A phenylalanine on one of the target's helices is the landmark of this site, sitting in a hydrophobic patch beside an acidic stretch that runs into a loop. The target is a transposase IS110-like N-terminal domain-containing protein from Bacillaceae, possibly just one domain of it. The structures and binding outcomes here all come from computation, not measurement.

Target sequence: MEVLIERCAGLDVHSETIVACALIGSKDDGLIKETETFPTMTKDLFRLLKWLEDRDITHIAMESTGVYWKPVFNILEDFFDITLANAQRIKNVPGRKTDVSDAEWIAKLLRYGLIEKSFVPPADIRELRYL

Starting minibinder, 92 residues: DYVEALYEMMELKQKLNSGEITFEEFMKAGRRLVKKYPDVRRLIAKFNPGVGKRRSAEFKRLTQELYEKAQKGSDEALDKFYDKSIEWGKKQ

A model of the two together, with the target as the first chain:
């Protein structure tokens, strides 16, 4: 299986917590997996941003279920390539082992290019009026 | 510090999105932030291209090489990136 994105992260966003799982490494190198949990206050989202930047993450993915992803997306969209994914599409990808967290599964799907983007976020629409 | 820079960048983003400032003014402010917070200049520069990734193909062609060199650590490329971005903004 070909690695598409060598430095990526999956974000599992809930009302009070965000679990971030970074997957780092090429096909020929050992895979490094790092996981951290953050609260959802603005200062914590800035810590999440720093955590991702310190790991030279280029691409992130998260589910667009509910509304809790929006503050996270609004802060991170300017720094990373973000894939918003439909929960059903993520669930339907075969091969998830039972001991793999949601954040890690999302990160793996992003790493191997198995995620389809589901929509354009509202902040992108406002930026278009300047182009 | 890092947190202060991020708060200021988010305020600039909100002002740009609301129309309170122009893209030219946004880029001038970004350049001032790079001087104010030199230890996070790479992050500030990354923020600017992210905000502008929906910019016209013309702007992208003018600035992409400079942006890529700046992300690899070239301060000269970073300064030229802001020069080009501000100049482009004046024409809009």
């Amino acid at each position: 299986m070909e690695v598409l994105i060598e430095r990526c992260a999956g974000l599992d966003v809930h009302s009070e917590t965000i679990v971030a799982c970074a997957l780092i490494g090429s096909k020929d190198d050992g895979l490094i997996k790092e996981t951290e949990t953050f609260p959802t206050m603005t200062k914590d989202l800035f810590r999440l941003l720093k955590w991702l930047e310190d790991r030279d993450i280029t691409h992130i993915a998260m589910e667009s279920t509910g509304v809790y992803w929006k503050p996270v997306f609004n802060i991170l969209e300017d720094f990373f390539d973000i894939t918003l994914a439909n929960a059903q599409r993520i669930k339907n990808v075969p091969g998830r082992k039972t001991d793999v967290s949601d954040a890690e599964w999302i990160a793996k799907l992003l790493r191997y290019g198995l995620i389809e983007k589901s929509f354009v976020p509202p902040a992108d629409i406002r930026e278009l009026r300047y182009l | 510090d890092y947190v202060e820079a991020l708060y200021e960048m988010m305020e600039l983003k909100q002002k740009l999105n609301s129309g309170e400032i122009t893209f030219e003014e946004f880029m001038k402010a970004g350049r001032r932030l790079v001087k104010k917070y030199p230890d996070v200049r790479r992050l500030i520069a990354k923020f600017n291209p992210g905000v502008g990734k929906r910019r016209s193909a013309e702007f992208k062609r003018l600035t992409q090489e400079l942006y890529e060199k700046a992300q690899k650590g070239s301060d000269e490329a970073l300064d030229k990136f802001y020069d080009k971005s501000i100049e482009w903004g004046k024409k809009q």

That landmark is target Phe46, and Leu6, Tyr7 and Met10 of binder helix 1 gather around it. Further along, binder Lys13 forms salt bridges with target Glu77 and Asp78. From helix 3, Leu43, Lys46 and Phe47 rest against target Phe79. Each variant is compared with its parent, the best design so far.

With D39E, predicted affinity seems about the same as the parent's. The mutation lengthens an acidic side chain in a binder loop, and neither version holds a contact with the target. The pose shifts, with binder Met10 trading target Ile75 for Phe79, but the starting design remains the parent.

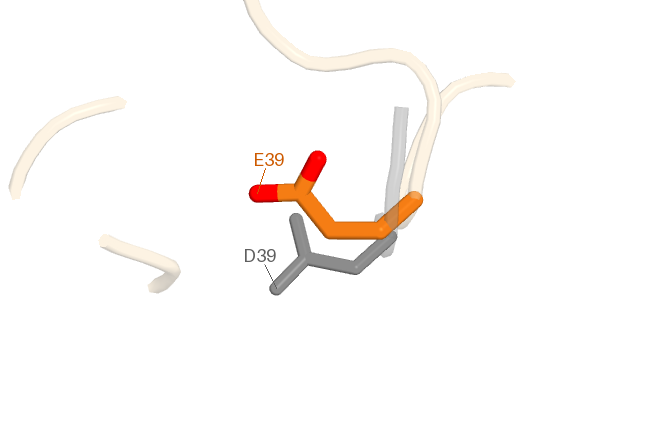
D39E, with the old side chain gray and the new one orange; target residues, blue in these close-ups, are too distant to appear. Only one of the repeated predictions is pictured each time, with dashes for its possible hydrogen bonds; the text goes by what most predictions agree on, which may be fewer bonds.

Predicted binding by the Y82F variant trails that of the parent. Tyr82, in binder helix 5, has no lasting target contact, yet without its hydroxyl the binder cannot be placed reliably. The hydroxyl may support the binder's own fold, and tyrosine stays.

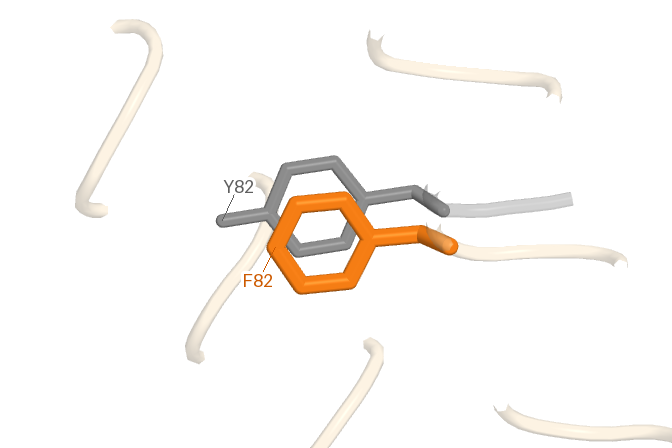
Y82F laid onto the parent's pose, with no target residue near enough to draw.

The Q64L variant is expected to keep roughly the parent's affinity. Swapping a polar amide for a hydrophobic group in binder helix 4 moves the pose, but neither residue engages the target, and the mutation is not kept.

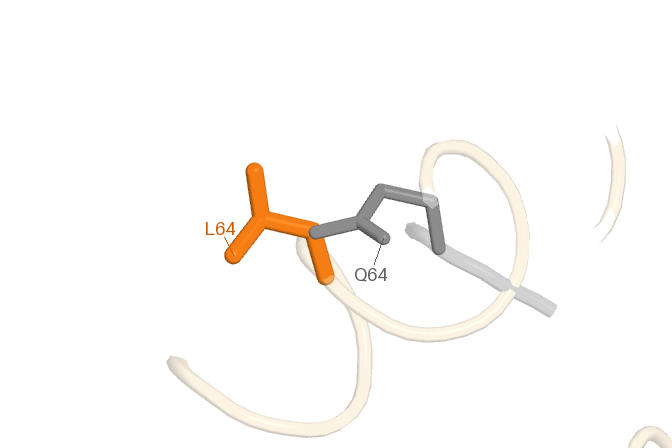
Q64L, with no target residue in drawing range.

The S18W+R54N variant shows far poorer predicted binding. Binder Ser18 has no stable target partner, whereas Arg54 in helix 3 pairs with target Glu127, a salt bridge that a short, neutral asparagine cannot make. That loss or the bulky tryptophan in helix 1 could be responsible, but the variant has no dependable pose to inspect. Both are dropped.

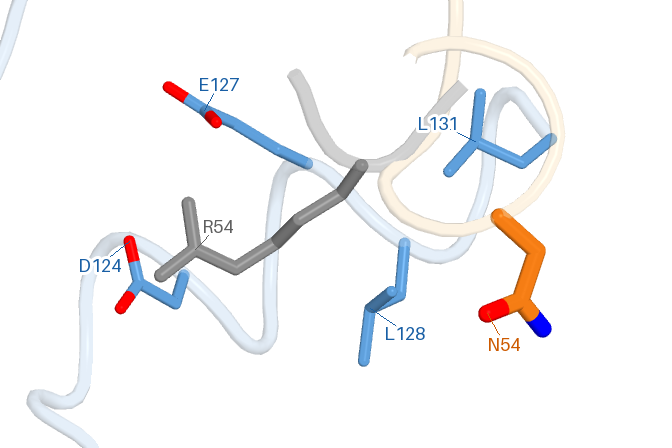
R54N laid onto the parent's pose, with target Asp124, Glu127, Leu128 and Leu131.

As for S18A, the binder ends up binding about as well as before in the model. Neither serine nor alanine holds on to the target. Binder Tyr2 gains a hydrogen bond to the backbone of target Phe46 without evident benefit, so the parent is unchanged.

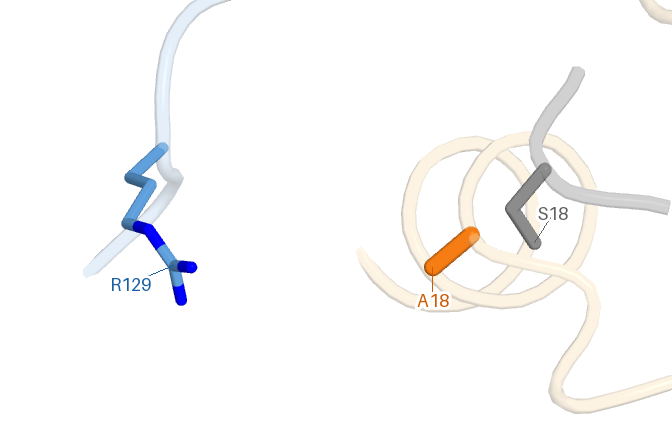
S18A with target Arg129.

With E65P, predicted affinity is higher than the parent's. Neither residue at this helix 4 position contacts the target consistently, and binder Tyr2 loses its hydrogen bond to the backbone of target Lys50, so the contacts don't explain the gain. Proline restricts the backbone and removes a negative charge here, which might alter how the helices settle. This variant becomes the parent.

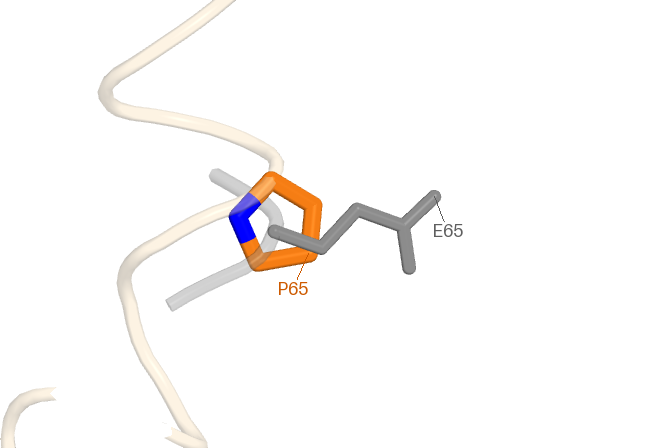
E65P, with no target residue close enough to show.

Computed binding by K13I+L43I falls far behind the new parent's, and no reliable pose emerges. In the parent, Lys13 hydrogen-bonds to target Asn74 through both its backbone and side chain, and pairs with Glu77 and Asp78. An isoleucine side chain can do none of this, making it the likelier culprit. However, β-branching at binder position 43 could also spoil the fit against target Glu53 and Phe79. Neither is kept.

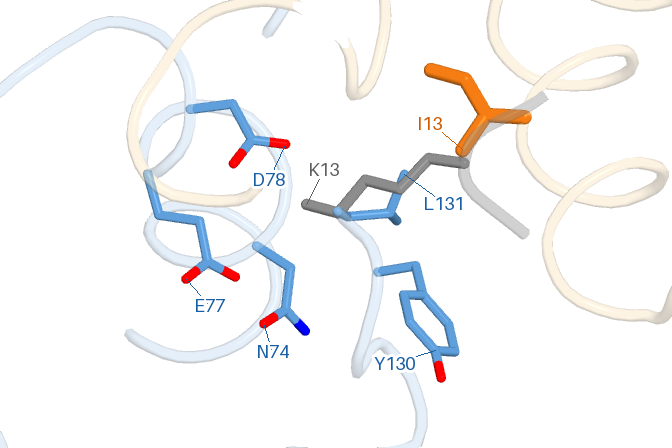
K13I with target Asn74, Glu77, Asp78, Tyr130 and Leu131.

The K13R+S18R variant is predicted to lose a great deal of affinity. Arg13 keeps the salt bridge to target Asp78 but gives up Glu77 and Asn74, and as the binder shifts, its Phe47 leaves Asp78. Arg18 finds no lasting partner. Positive charge alone seems insufficient at position 13, where lysine's compact tip may fit better, though S18R could share the blame. The parent stands.

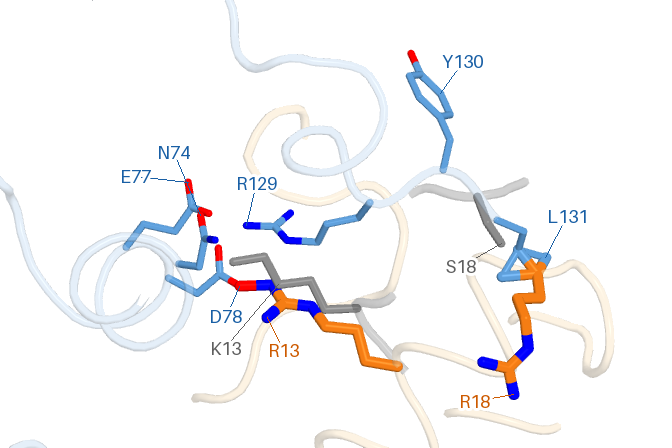
K13R+S18R with target Asn74, Glu77, Asp78, Arg129, Tyr130 and Leu131.

D39E, now on the Pro65 parent, shows poorer predicted binding and is set aside. Again the pose moves while the loop residue stays unengaged, so no direct contact accounts for it. A mutation that is neutral in one background can be costly in another.

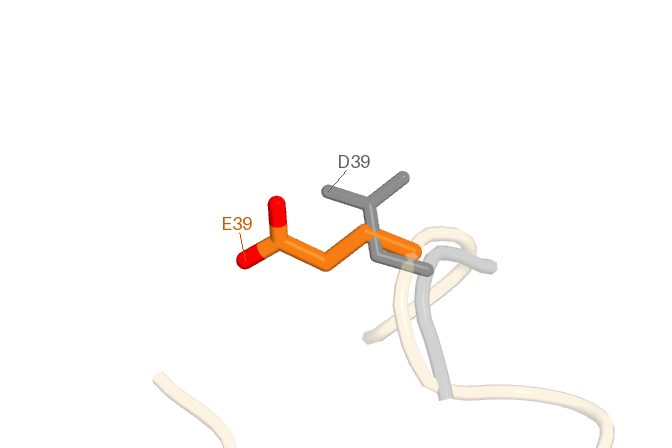
D39E, with no target residue near enough to draw.

As for Q64L on this parent, the modelled binding ends up worse, and glutamine stays. The binder repositions, with no stable target contact from either side chain. Position 64 now adjoins a proline, which may make this stretch less tolerant of change.

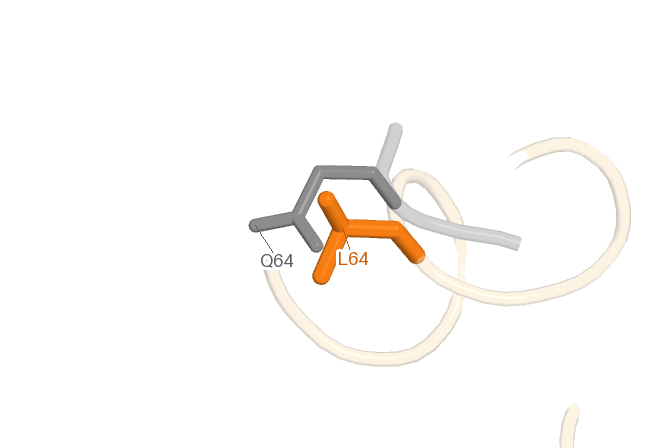
Q64L, with the target too distant to show.

With V40L, affinity comes out far lower than the parent's in the prediction. This binder loop residue has no persistent target contact before or after, but the pose changes. Perhaps the larger leucine disturbs internal packing just ahead of helix 3, which carries part of the interface. Valine is retained.

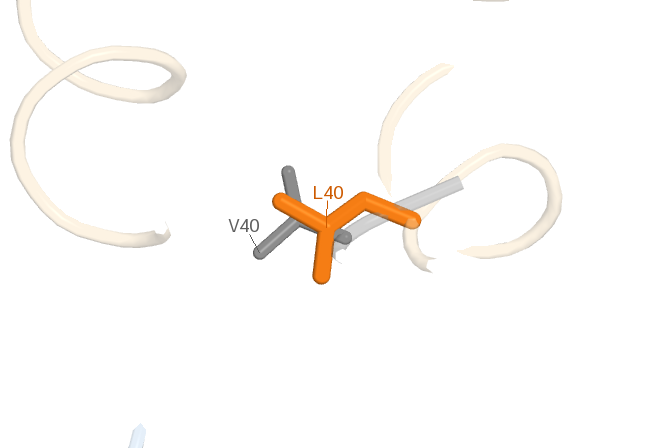
V40L, with no target residue in range.

Predicted binding by V3T+L6A trails the parent's by a wide margin. Binder position 3 only grazes target Phe46 either way. Leu6 lies against both Phe46 and Leu49 of the target, while alanine reaches only Phe46. In the shifted pose, binder Tyr2 picks up Leu49 and regains its bond to the Lys50 backbone, but binder Leu43 and Phe47 lose target Glu53 and Asp78, respectively. An underfilled hydrophobic patch is a plausible cause, although L6A is not tested alone. The pair is discarded.

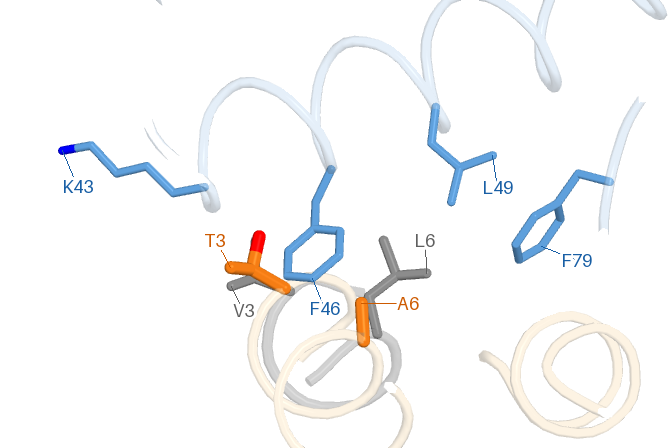
V3T+L6A with target Lys43, Phe46, Leu49 and Phe79.

The V3E+P49F variant is expected to gain a great deal of affinity, and it becomes the parent. Where valine only brushes target Phe46, Glu3 also brushes target Lys43, whose charge it complements. Binder position 49 has no steady hold on the target as either residue, but replacing proline could let helix 3 take a more favorable shape. The pose adjusts, and binder Tyr2 now hydrogen-bonds to the backbones of target Phe46 and Lys50. Each bond has appeared before without an improvement, and neither mutation can be credited alone.

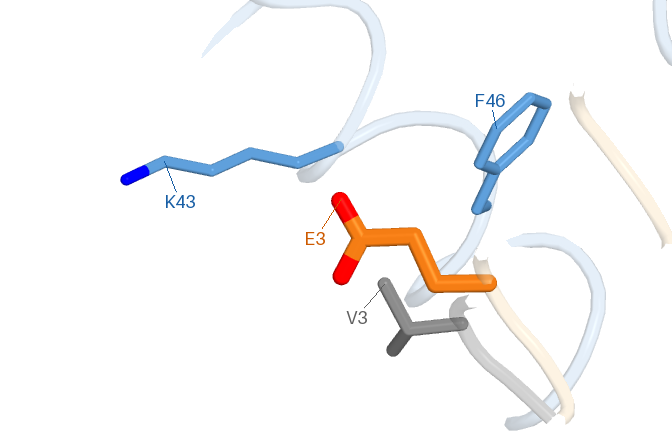
V3E with target Lys43 and Phe46.

The E3T+Q14A variant shows essentially unchanged predicted binding and is not adopted. Thr3 still skims target Phe46 but no longer Lys43, and Ala14, also in helix 1, loses glutamine's faint contact with target Arg129. This suggests that the preceding gain does not require a negative charge at position 3.

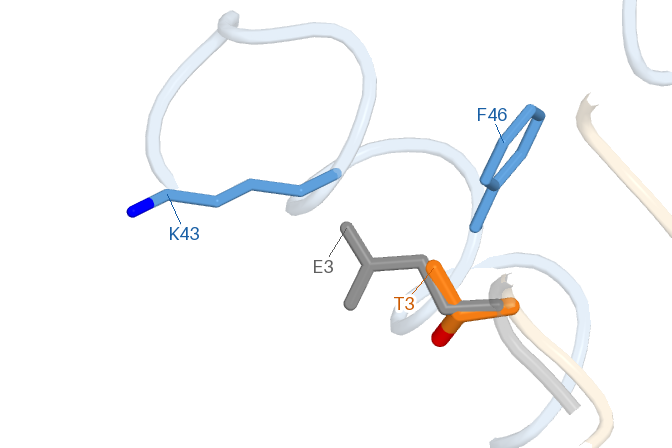
E3T with target Lys43 and Phe46.

As for Q14E, the binder is predicted to bind about as well as before. An acid might seem a natural partner for target Arg129, but Glu14 forms no salt bridge and merely exchanges a glancing contact there for one with target Tyr130. The parent stays.

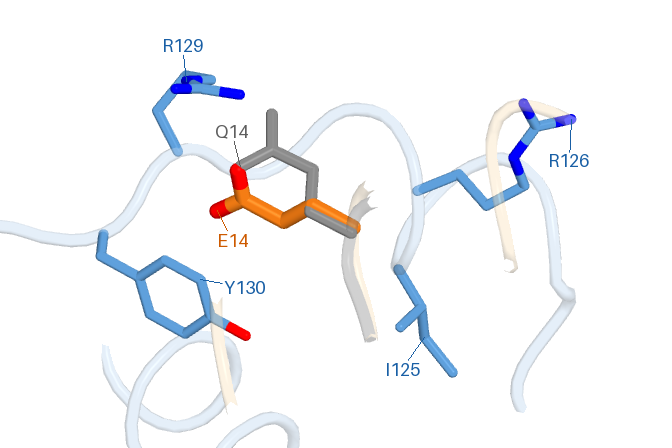
Q14E with target Ile125, Arg126, Arg129 and Tyr130.

With Q14R, computed affinity seems much the same as the parent's, and the mutation is not carried forward. Arg14 loses the light touch on target Arg129 and gains nothing stable. Tolerance of either charge suggests that this position contributes little.

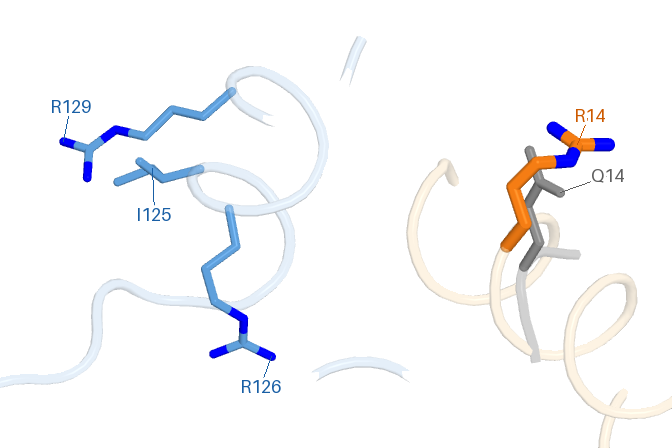
Q14R with target Ile125, Arg126 and Arg129.

The best design overall is V3E+P49F+E65P, predicted to bind far better than the start and modelled with a confident interface: DYEEALYEMMELKQKLNSGEITFEEFMKAGRRLVKKYPDVRRLIAKFNFGVGKRRSAEFKRLTQPLYEKAQKGSDEALDKFYDKSIEWGKKQ

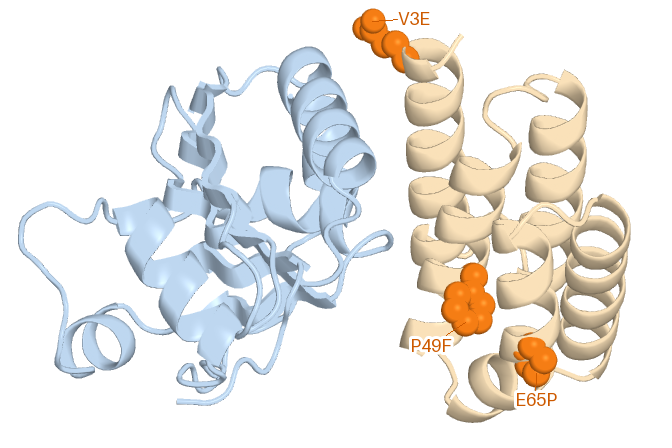
The final complex, with the target pale blue, the binder pale orange and the side chains of V3E+P49F+E65P as orange spheres.

The predictions favor a binder that covers target Phe46 and Phe79 with sizeable hydrophobic side chains. On helix 1, Tyr2, Leu6, Tyr7 and Met10 surround Phe46, with Tyr2 also hydrogen-bonding to the target backbone. On helix 3, Leu43, Lys46 and Phe47 cover Phe79, and Val51 rests on target Asp78. The acidic rim is met by positive charges: binder Lys13 and Arg54 pair with target Glu77 and Asp78, and binder Lys46 with target Glu53.

They disfavor variants that shrink Leu6 or replace Arg54 or Lys13, even with arginine at 13, although each of those changes comes with a second mutation. Binder position 14 is permissive. Away from the interface, the predictions favor keeping Asp39, Val40, Gln64 and Tyr82, along with Pro65 and, as part of a pair, Phe49, probably because the binder's own shape determines how well its contact helices meet the target.